# A nanobody interface on TTX_1663

An arginine on a strand of TTX_1663, a UPF0179 protein from *Thermoproteus*, meets the starting nanobody in several ways at once: through its charge, its backbone and the flank of its side chain. The mutants below probe this site, each built on and compared with the incumbent, the best design up to that point. Every structure, and every gain, loss or lack of change, is estimated by computation rather than measured.

Target sequence, possibly a single domain: MGRVVITMVSKEQAELGHRFKVLKIPEECTSCKLFSVCMGRLRVGRTYRVVEVRPSLGQRCKITGDEMVPVAAEEMPIRLLLPRNKALEGVVVTYEEECKGCENCPDREVLRPGEKVLVLKILGKSQCKNREFYLVEASPL

Starting nanobody, numbered sequentially rather than by an antibody scheme: QVQLQESGGGLVQPGGSLRLSCAASGSLFGQVLNGWYRQPPGKQREWVATIDTNGFTDYADSVKGRFAISRDNAKNTVYLQMNDLKPEDTAVYYCNASNFLSGSWGQGTQVTVSS

Here is the predicted structure of the unmutated complex.
Amino acid sequence: MGRVVITMVSKEQAELGHRFKVLKIPEECTSCKLFSVCMGRLRVGRTYRVVEVRPSLGQRCKITGDEMVPVAAEEMPIRLLLPRNKALEGVVVTYEEECKGCENCPDREVLRPGEKVLVLKILGKSQCKNREFYLVEASPL
Amino acid sequence: QVQLQESGGGLVQPGGSLRLSCAASGSLFGQVLNGWYRQPPGKQREWVATIDTNGFTDYADSVKGRFAISRDNAKNTVYLQMNDLKPEDTAVYYCNASNFLSGSWGQGTQVTVSS
């Protein structure tokens, strides 16, 4: 099981197994009274899966007006390009921004240099700017 | 508000194929993860497949290798190609468009796999 956080989702999303992706944190959310239990624990660029639905307390999102429901959500693995010496299944490696400007090169908002990831699966070879990489599935720590 | 409409369901024999479509109307603003879910008889709705903004796909283990999700951004339509269908694939299939703030569900299309 990956990293699990408590967050809030709309009532329409509050069911087991529902998946959602965080593209960015709206500026309005940073001043919201619910920030620390809603968006504050989510990481940009990550997909989450609802693994537990908790009772609603009637709180509403100030952006959408929707009723927000507390849930436990598991952070799903990401895909990224790593060099050969880091594409090692079952190994925790340090991401050092080895590629930029290609598909599967994460932006710094998504994964910063120095962050650690557990490599789960090697998906294949790929090229970025005439350098060989491996496409991997990994869990950021 | 985004409205989603599924189509392409029906009755098919085991081993057969169907292609589901999910047409979106209205604004898709902020709704970027597209998915297919299904509700088998007497069970909770379960995830089947997703396609993200970069076009990367992911599938439930039970359908991997048999189902393929795709998207046509020009038509605002998401597809689910279902091959080698089995009786356990019988369900109402729902498409979904979701972000971190809200999500939209279609009304569902019935798929029945039976001899």
């Amino acid at each position: 099981m990956g990293r699990v956080v408590i967050t809030m989702v709309s009532k329409e999303q509050a069911e087991l197994g529902h998946r959602f992706k965080v593209l960015k944190i709206p500026e309005e959310c940073t001043s919201c009274k619910l920030f620390s239990v809603c968006m504050g624990r989510l990481r940009v660029g990550r997909t989450y899966r609802v693994v537990e639905v908790r009772p609603s307390l009637g709180q509403r999102c100030k952006i959408t007006g929707d009723e927000m429901v507390p849930v436990a959500a598991e952070e799903m693995p990401i895909r990224l390009l790593l060099p050969r010496n880091k594409a090692l299944e079952g190994v925790v490696v340090t991401y050092e921004e080895e590629c930029k400007g290609c598909e599967n090169c994460p932006d710094r908002e998504v994964l910063r240099p120095g962050e650690k990831v557990l490599v789960l699966k090697i998906l294949g070879k790929s090229q970025c700017k005439n350098r060989e990489f491996y496409l991997v599935e990994a869990s950021p720590l | 508000q985004v409205q989603l409409q599924e189509s392409g369901g029906g009755l098919v024999q085991p081993g057969g194929s169907l292609r589901l479509s999910c047409a979106a109307s209205g604004s898709l603003f902020g709704q970027v993860l597209n998915g297919w879910y299904r509700q088998p008889p007497g069970k909770q709705r379960e995830w089947v497949a997703t396609i993200d903004t970069n076009g990367f796909t992911d599938y439930a283990d039970s359908v991997k290798g048999r189902f393929a999700i795709s998207r046509d951004n020009a038509k605002n339509t998401v597809y689910l190609q279902m091959n080698d269908l089995k009786p356990e694939d019988t369900a109402v299939y729902y498409c979904n468009a979701s972000n971190f703030l809200s999500g939209s569900w279609g009304q569902g299309t019935q798929v029945t796999v039976s001899s």

The arginine is target R19. It forms a salt bridge with binder D58, lies against binder L33 and W47, and hydrogen-bonds through its backbone to binder Y37. Nearby, CDR3 runs along target Q13, H18 and K21, while framework R45 pairs with target E15.

## CDR3 and the surroundings of R19

L101S is predicted to diminish binding sharply. The CDR3 leucine rests against target T64, whereas the serine mutant cannot be placed reliably on the target. A small polar side chain probably gives up useful nonpolar surface.

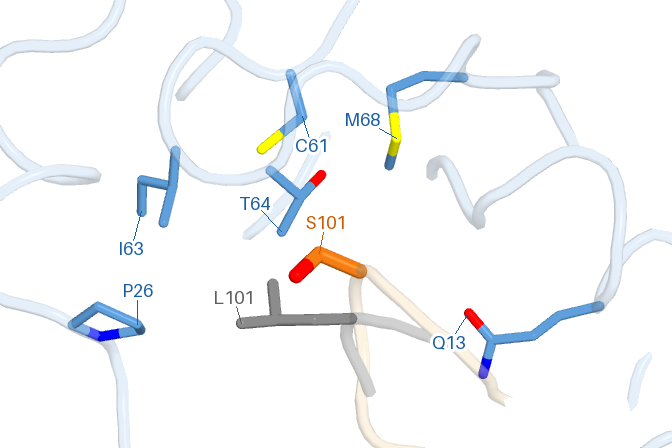
L101S near target P26, I63 and T64, with the old side chain gray, the new one orange and target residues blue. The close-ups each come from a single predicted structure, whose polar contacts are dashed; the text goes by what most predictions agree on, which may be fewer bonds.

S98R with S102D greatly underperforms in silico. In the incumbent's CDR3, S98 hydrogen-bonds to target Q13 and H18, and the backbone of S102 bonds to Q13. No dependable binding mode emerges for the mutant. Added bulk and charge may disrupt this polar network, but neither substitution can be blamed individually.

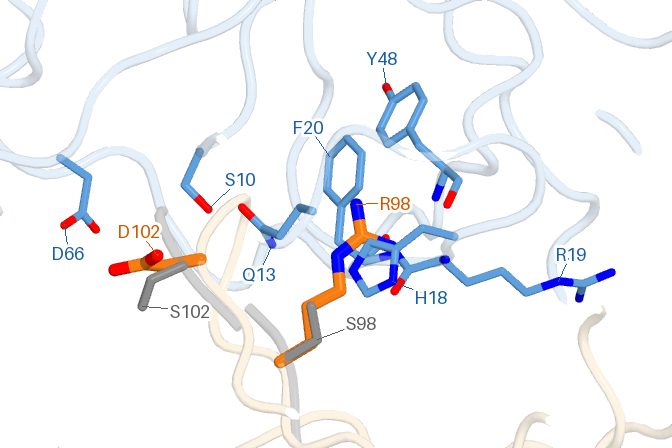
S98R and S102D, laid onto the earlier design's pose, near target Q13, H18 and D66.

With L33V, predicted affinity is lower. Like leucine, this CDR1 valine contacts target R19 and F20, but CDR2 loses the contact of F56 with target N104 and the backbone hydrogen bond from T57 to target R79. The shorter, branched side chain may seat the nanobody differently.

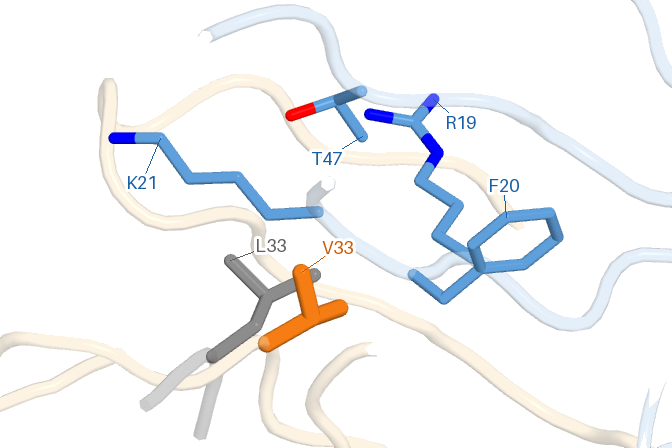
L33V beside target R19 and F20.

L33D with L101A is computed to be highly unfavorable. The leucines cover target R19 and F20 from CDR1 and target T64 from CDR3, and without them the complex has no trustworthy model. Lost hydrophobic contact is a plausible cause, whatever attraction aspartate might have for R19.

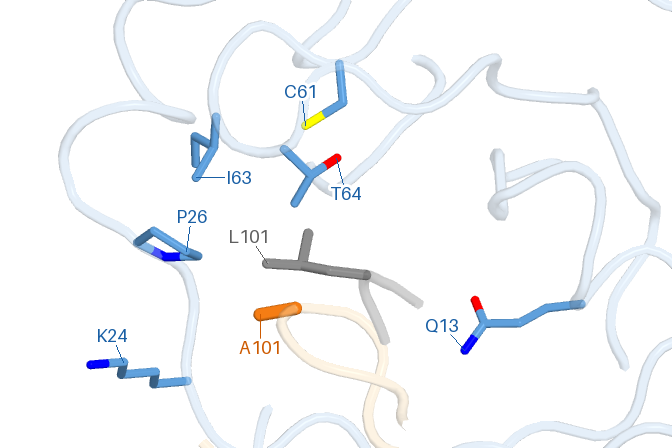
L101A near target P26, I63 and T64.

T50G is predicted to be very harmful. This CDR2 threonine only grazes target R19, yet the glycine mutant's placement is uncertain. So faint a contact does not explain the loss; threonine may instead support the nanobody's own binding surface.

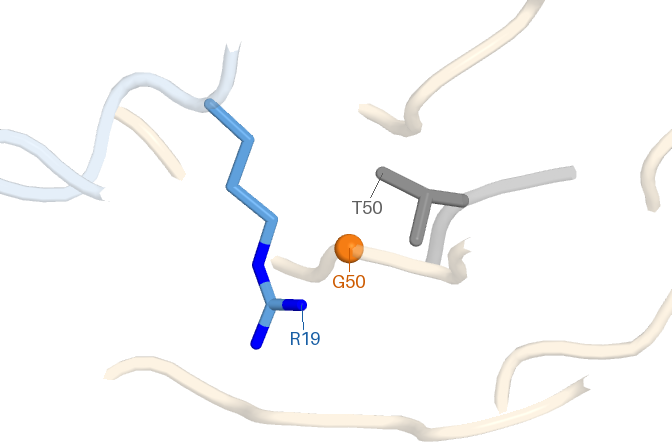
T50G beside target R19.

## The CDR1 and CDR2 flanks

V32S outperforms the incumbent in silico and is carried forward. The CDR1 valine merely brushes target L23, and serine makes no persistent target contact. The contacts leave the gain unexplained, although a polar residue may suit a position that buries little against the target.

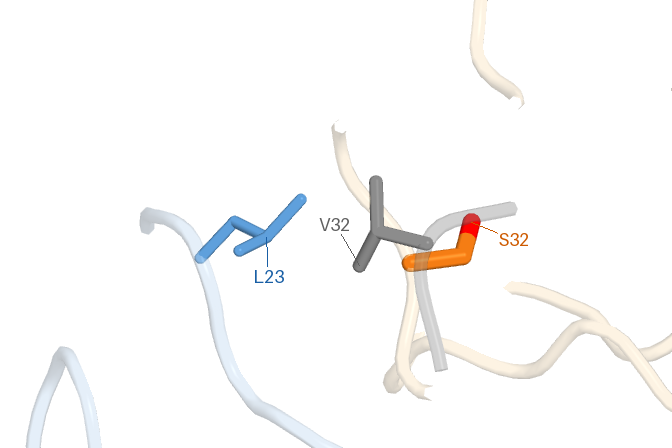
V32S near target L23.

For L33I with F56Y, predicted affinity is much lower. Residue 33 shifts from target R19 and F20 to F20 and K21. In CDR2, the ring at 56 leaves target N104 for R79 and hydrogen-bonds to target E137, while binder T57 loses its backbone bond to R79. The new contacts apparently fail to offset the old, though the substitutions cannot be separated.

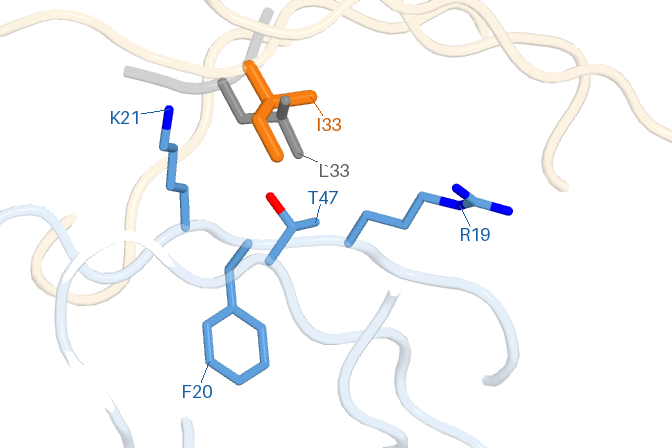
L33I among target R19, F20 and K21.

F56D is predicted to be harmless, with no clear gain, and the incumbent stands. Aspartate gives up the ring's contact with target N104 and lies near the like-charged target E103. Tolerance of both changes suggests that the ring contributes little.

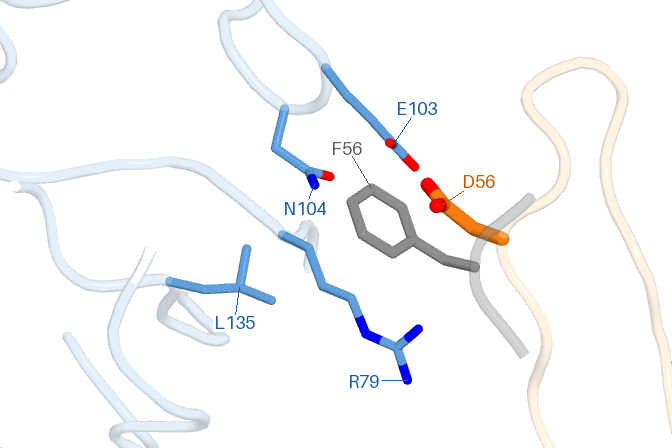
F56D near target R79, E103 and N104.

## CDR3 beside Q13 and H18

S98P is computed to be strongly unfavorable. The serine's hydrogen bonds to target Q13 and H18 give way to a complex that cannot be modelled with confidence. Proline lacks both a hydroxyl and a backbone NH, and it may also distort the loop.

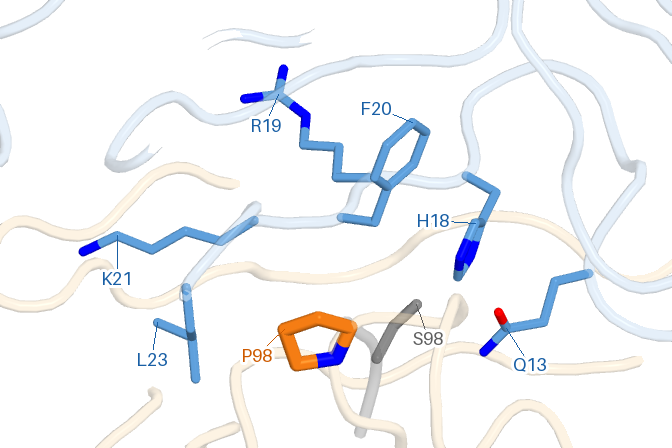
S98P beside target Q13, H18 and F20.

N99D underperforms in silico. The backbone hydrogen bond from this CDR3 position to target Q13 survives, so the contacts offer no explanation. Because the side chains are similar in shape, the negative charge or the lost amide is the likely cost.

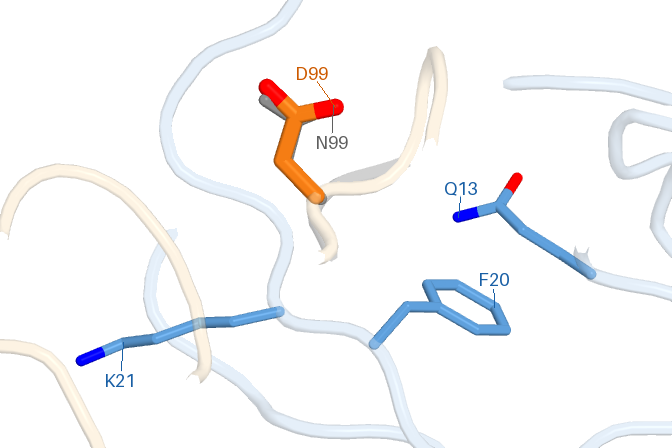
N99D near target Q13, F20 and K21.

S98K is predicted to diminish binding severely. In place of serine's bonds to target Q13 and H18, there is again no reliable arrangement. Together with the arginine and proline mutants, this suggests a tight polar site suited to a small hydroxyl-bearing residue.

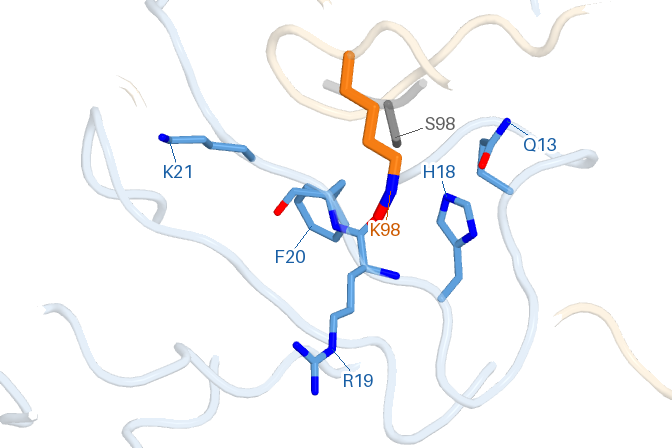
S98K beside target Q13, H18 and R19.

## The central strands and their edges

L33V with F56S lowers predicted affinity. Valine retains target R19 and F20 and adds T47, while serine trades target N104 for glancing contact with R79 and E137. Binder T50, D52 and T53 gain contacts with target R19, T47 and K21, respectively, but binder T57 and W105 lose their hydrogen bonds to target R79 and E12. Since L33V also underperforms alone, the serine need not be responsible.

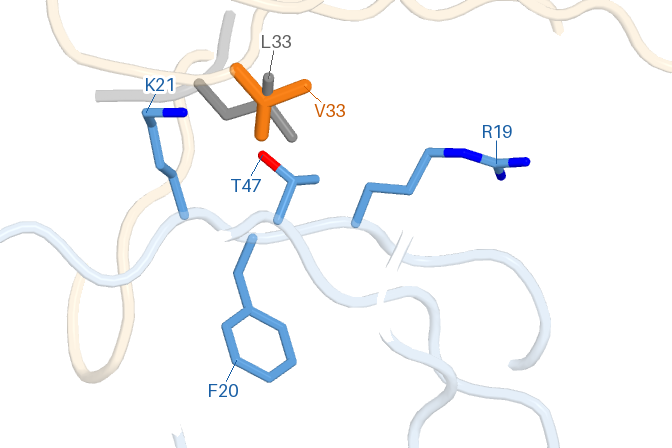
L33V near target R19, F20 and T47.

T50L with L101I is computed to be very unfavorable. Residue 50 still only skims target R19, but residue 101 moves from target I63 and T64 to C38 and M68, forming a backbone bond with target S10. Binder D58 loses its salt bridge to target R19, and binder T57 and S98 lose hydrogen bonds to target R79 and H18. Both side chains are hydrophobic, but one or both apparently have the wrong shape.

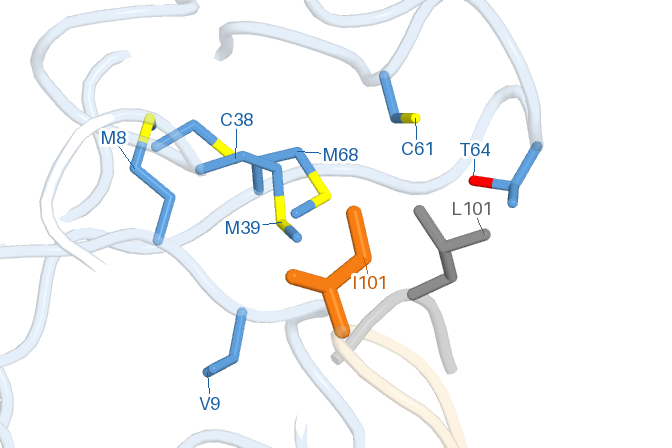
L101I near target C38, T64 and M68.

Q31L with F100S is predicted to boost binding, and this pair joins V32S in the incumbent. In CDR1, leucine settles against target L23, which glutamine scarcely reaches. In CDR3, serine preserves phenylalanine's backbone bond to target K21 and its contacts with V22 and M39. Binder L101 also gains target M39, and binder W105 gains target E15. Better nonpolar contact or a less crowded loop could account for the improvement.

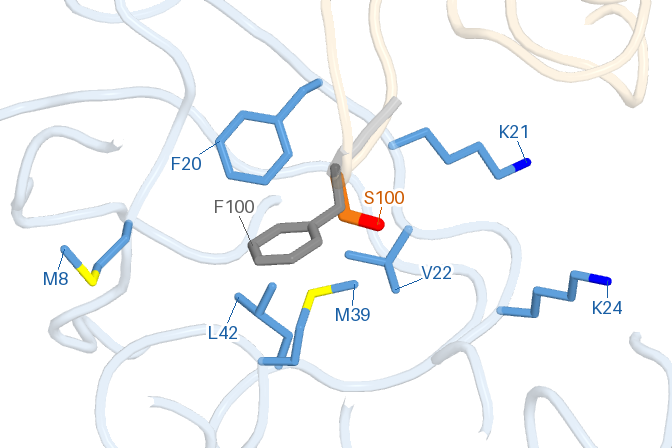
F100S beside target K21, V22 and M39.

S102G is predicted to be helpful and is retained. Its backbone hydrogen bond to target Q13 persists. Elsewhere in CDR3, S98 closes against target H18, S100 bonds to the backbone of target L23, and L101 exchanges target M39 for L23. Glycine's small size and flexibility may let the loop settle more closely.

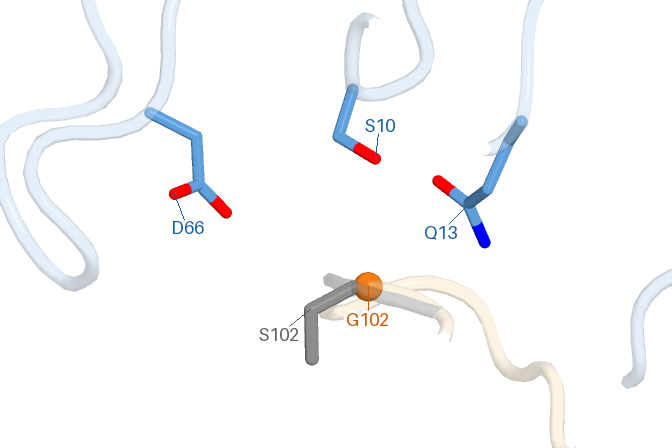
S102G near target S10, Q13 and D66.

## What this target wants

The best design carries Q31L, V32S, F100S and S102G. It far outperforms the starting nanobody in silico, and its interface is modelled with confidence.

Final sequence: QVQLQESGGGLVQPGGSLRLSCAASGSLFGLSLNGWYRQPPGKQREWVATIDTNGFTDYADSVKGRFAISRDNAKNTVYLQMNDLKPEDTAVYYCNASNSLGGSWGQGTQVTVSS

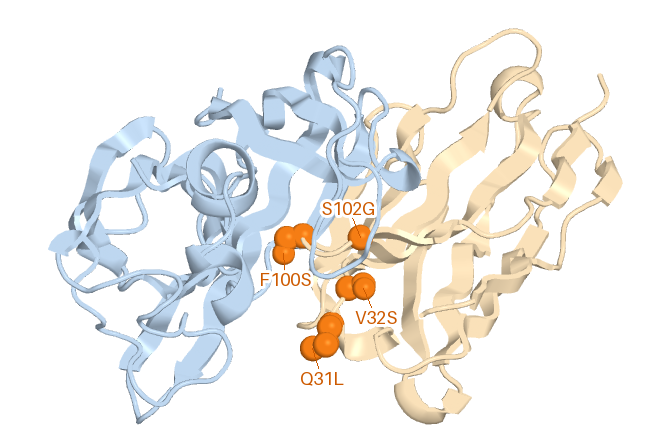
The final complex, with the target pale blue, the binder pale orange and side chains that differ from the start as orange spheres.

The predictions favor a binder that surrounds target R19, with leucine at 33, threonine at 50 and the acidic partner D58. Binder Y37, W47, R45 and W105 add aromatic and charged framework contacts around target E12, E15, H18 and R19, although neither they nor D58 are tested by substitution.

Along target Q13 and H18 through L23, the models prefer a CDR3 rich in backbone hydrogen bonds and small side chains: serine at 98, neutral asparagine at 99 and glycine at 102. Leucine at 101 supplies nonpolar contact, finally with target L23 and P26. Serine at 100 and leucine at 31 are favored as a pair, serine suits 32, and position 56 tolerates the exchange of its ring for aspartate.

The predictions argue against long basic side chains or proline at 98, aspartate at 99, valine at 33, glycine at 50 and serine at 101. They also caution against treating isoleucine as equivalent to leucine at 33 or 101, though that evidence comes only from double mutants.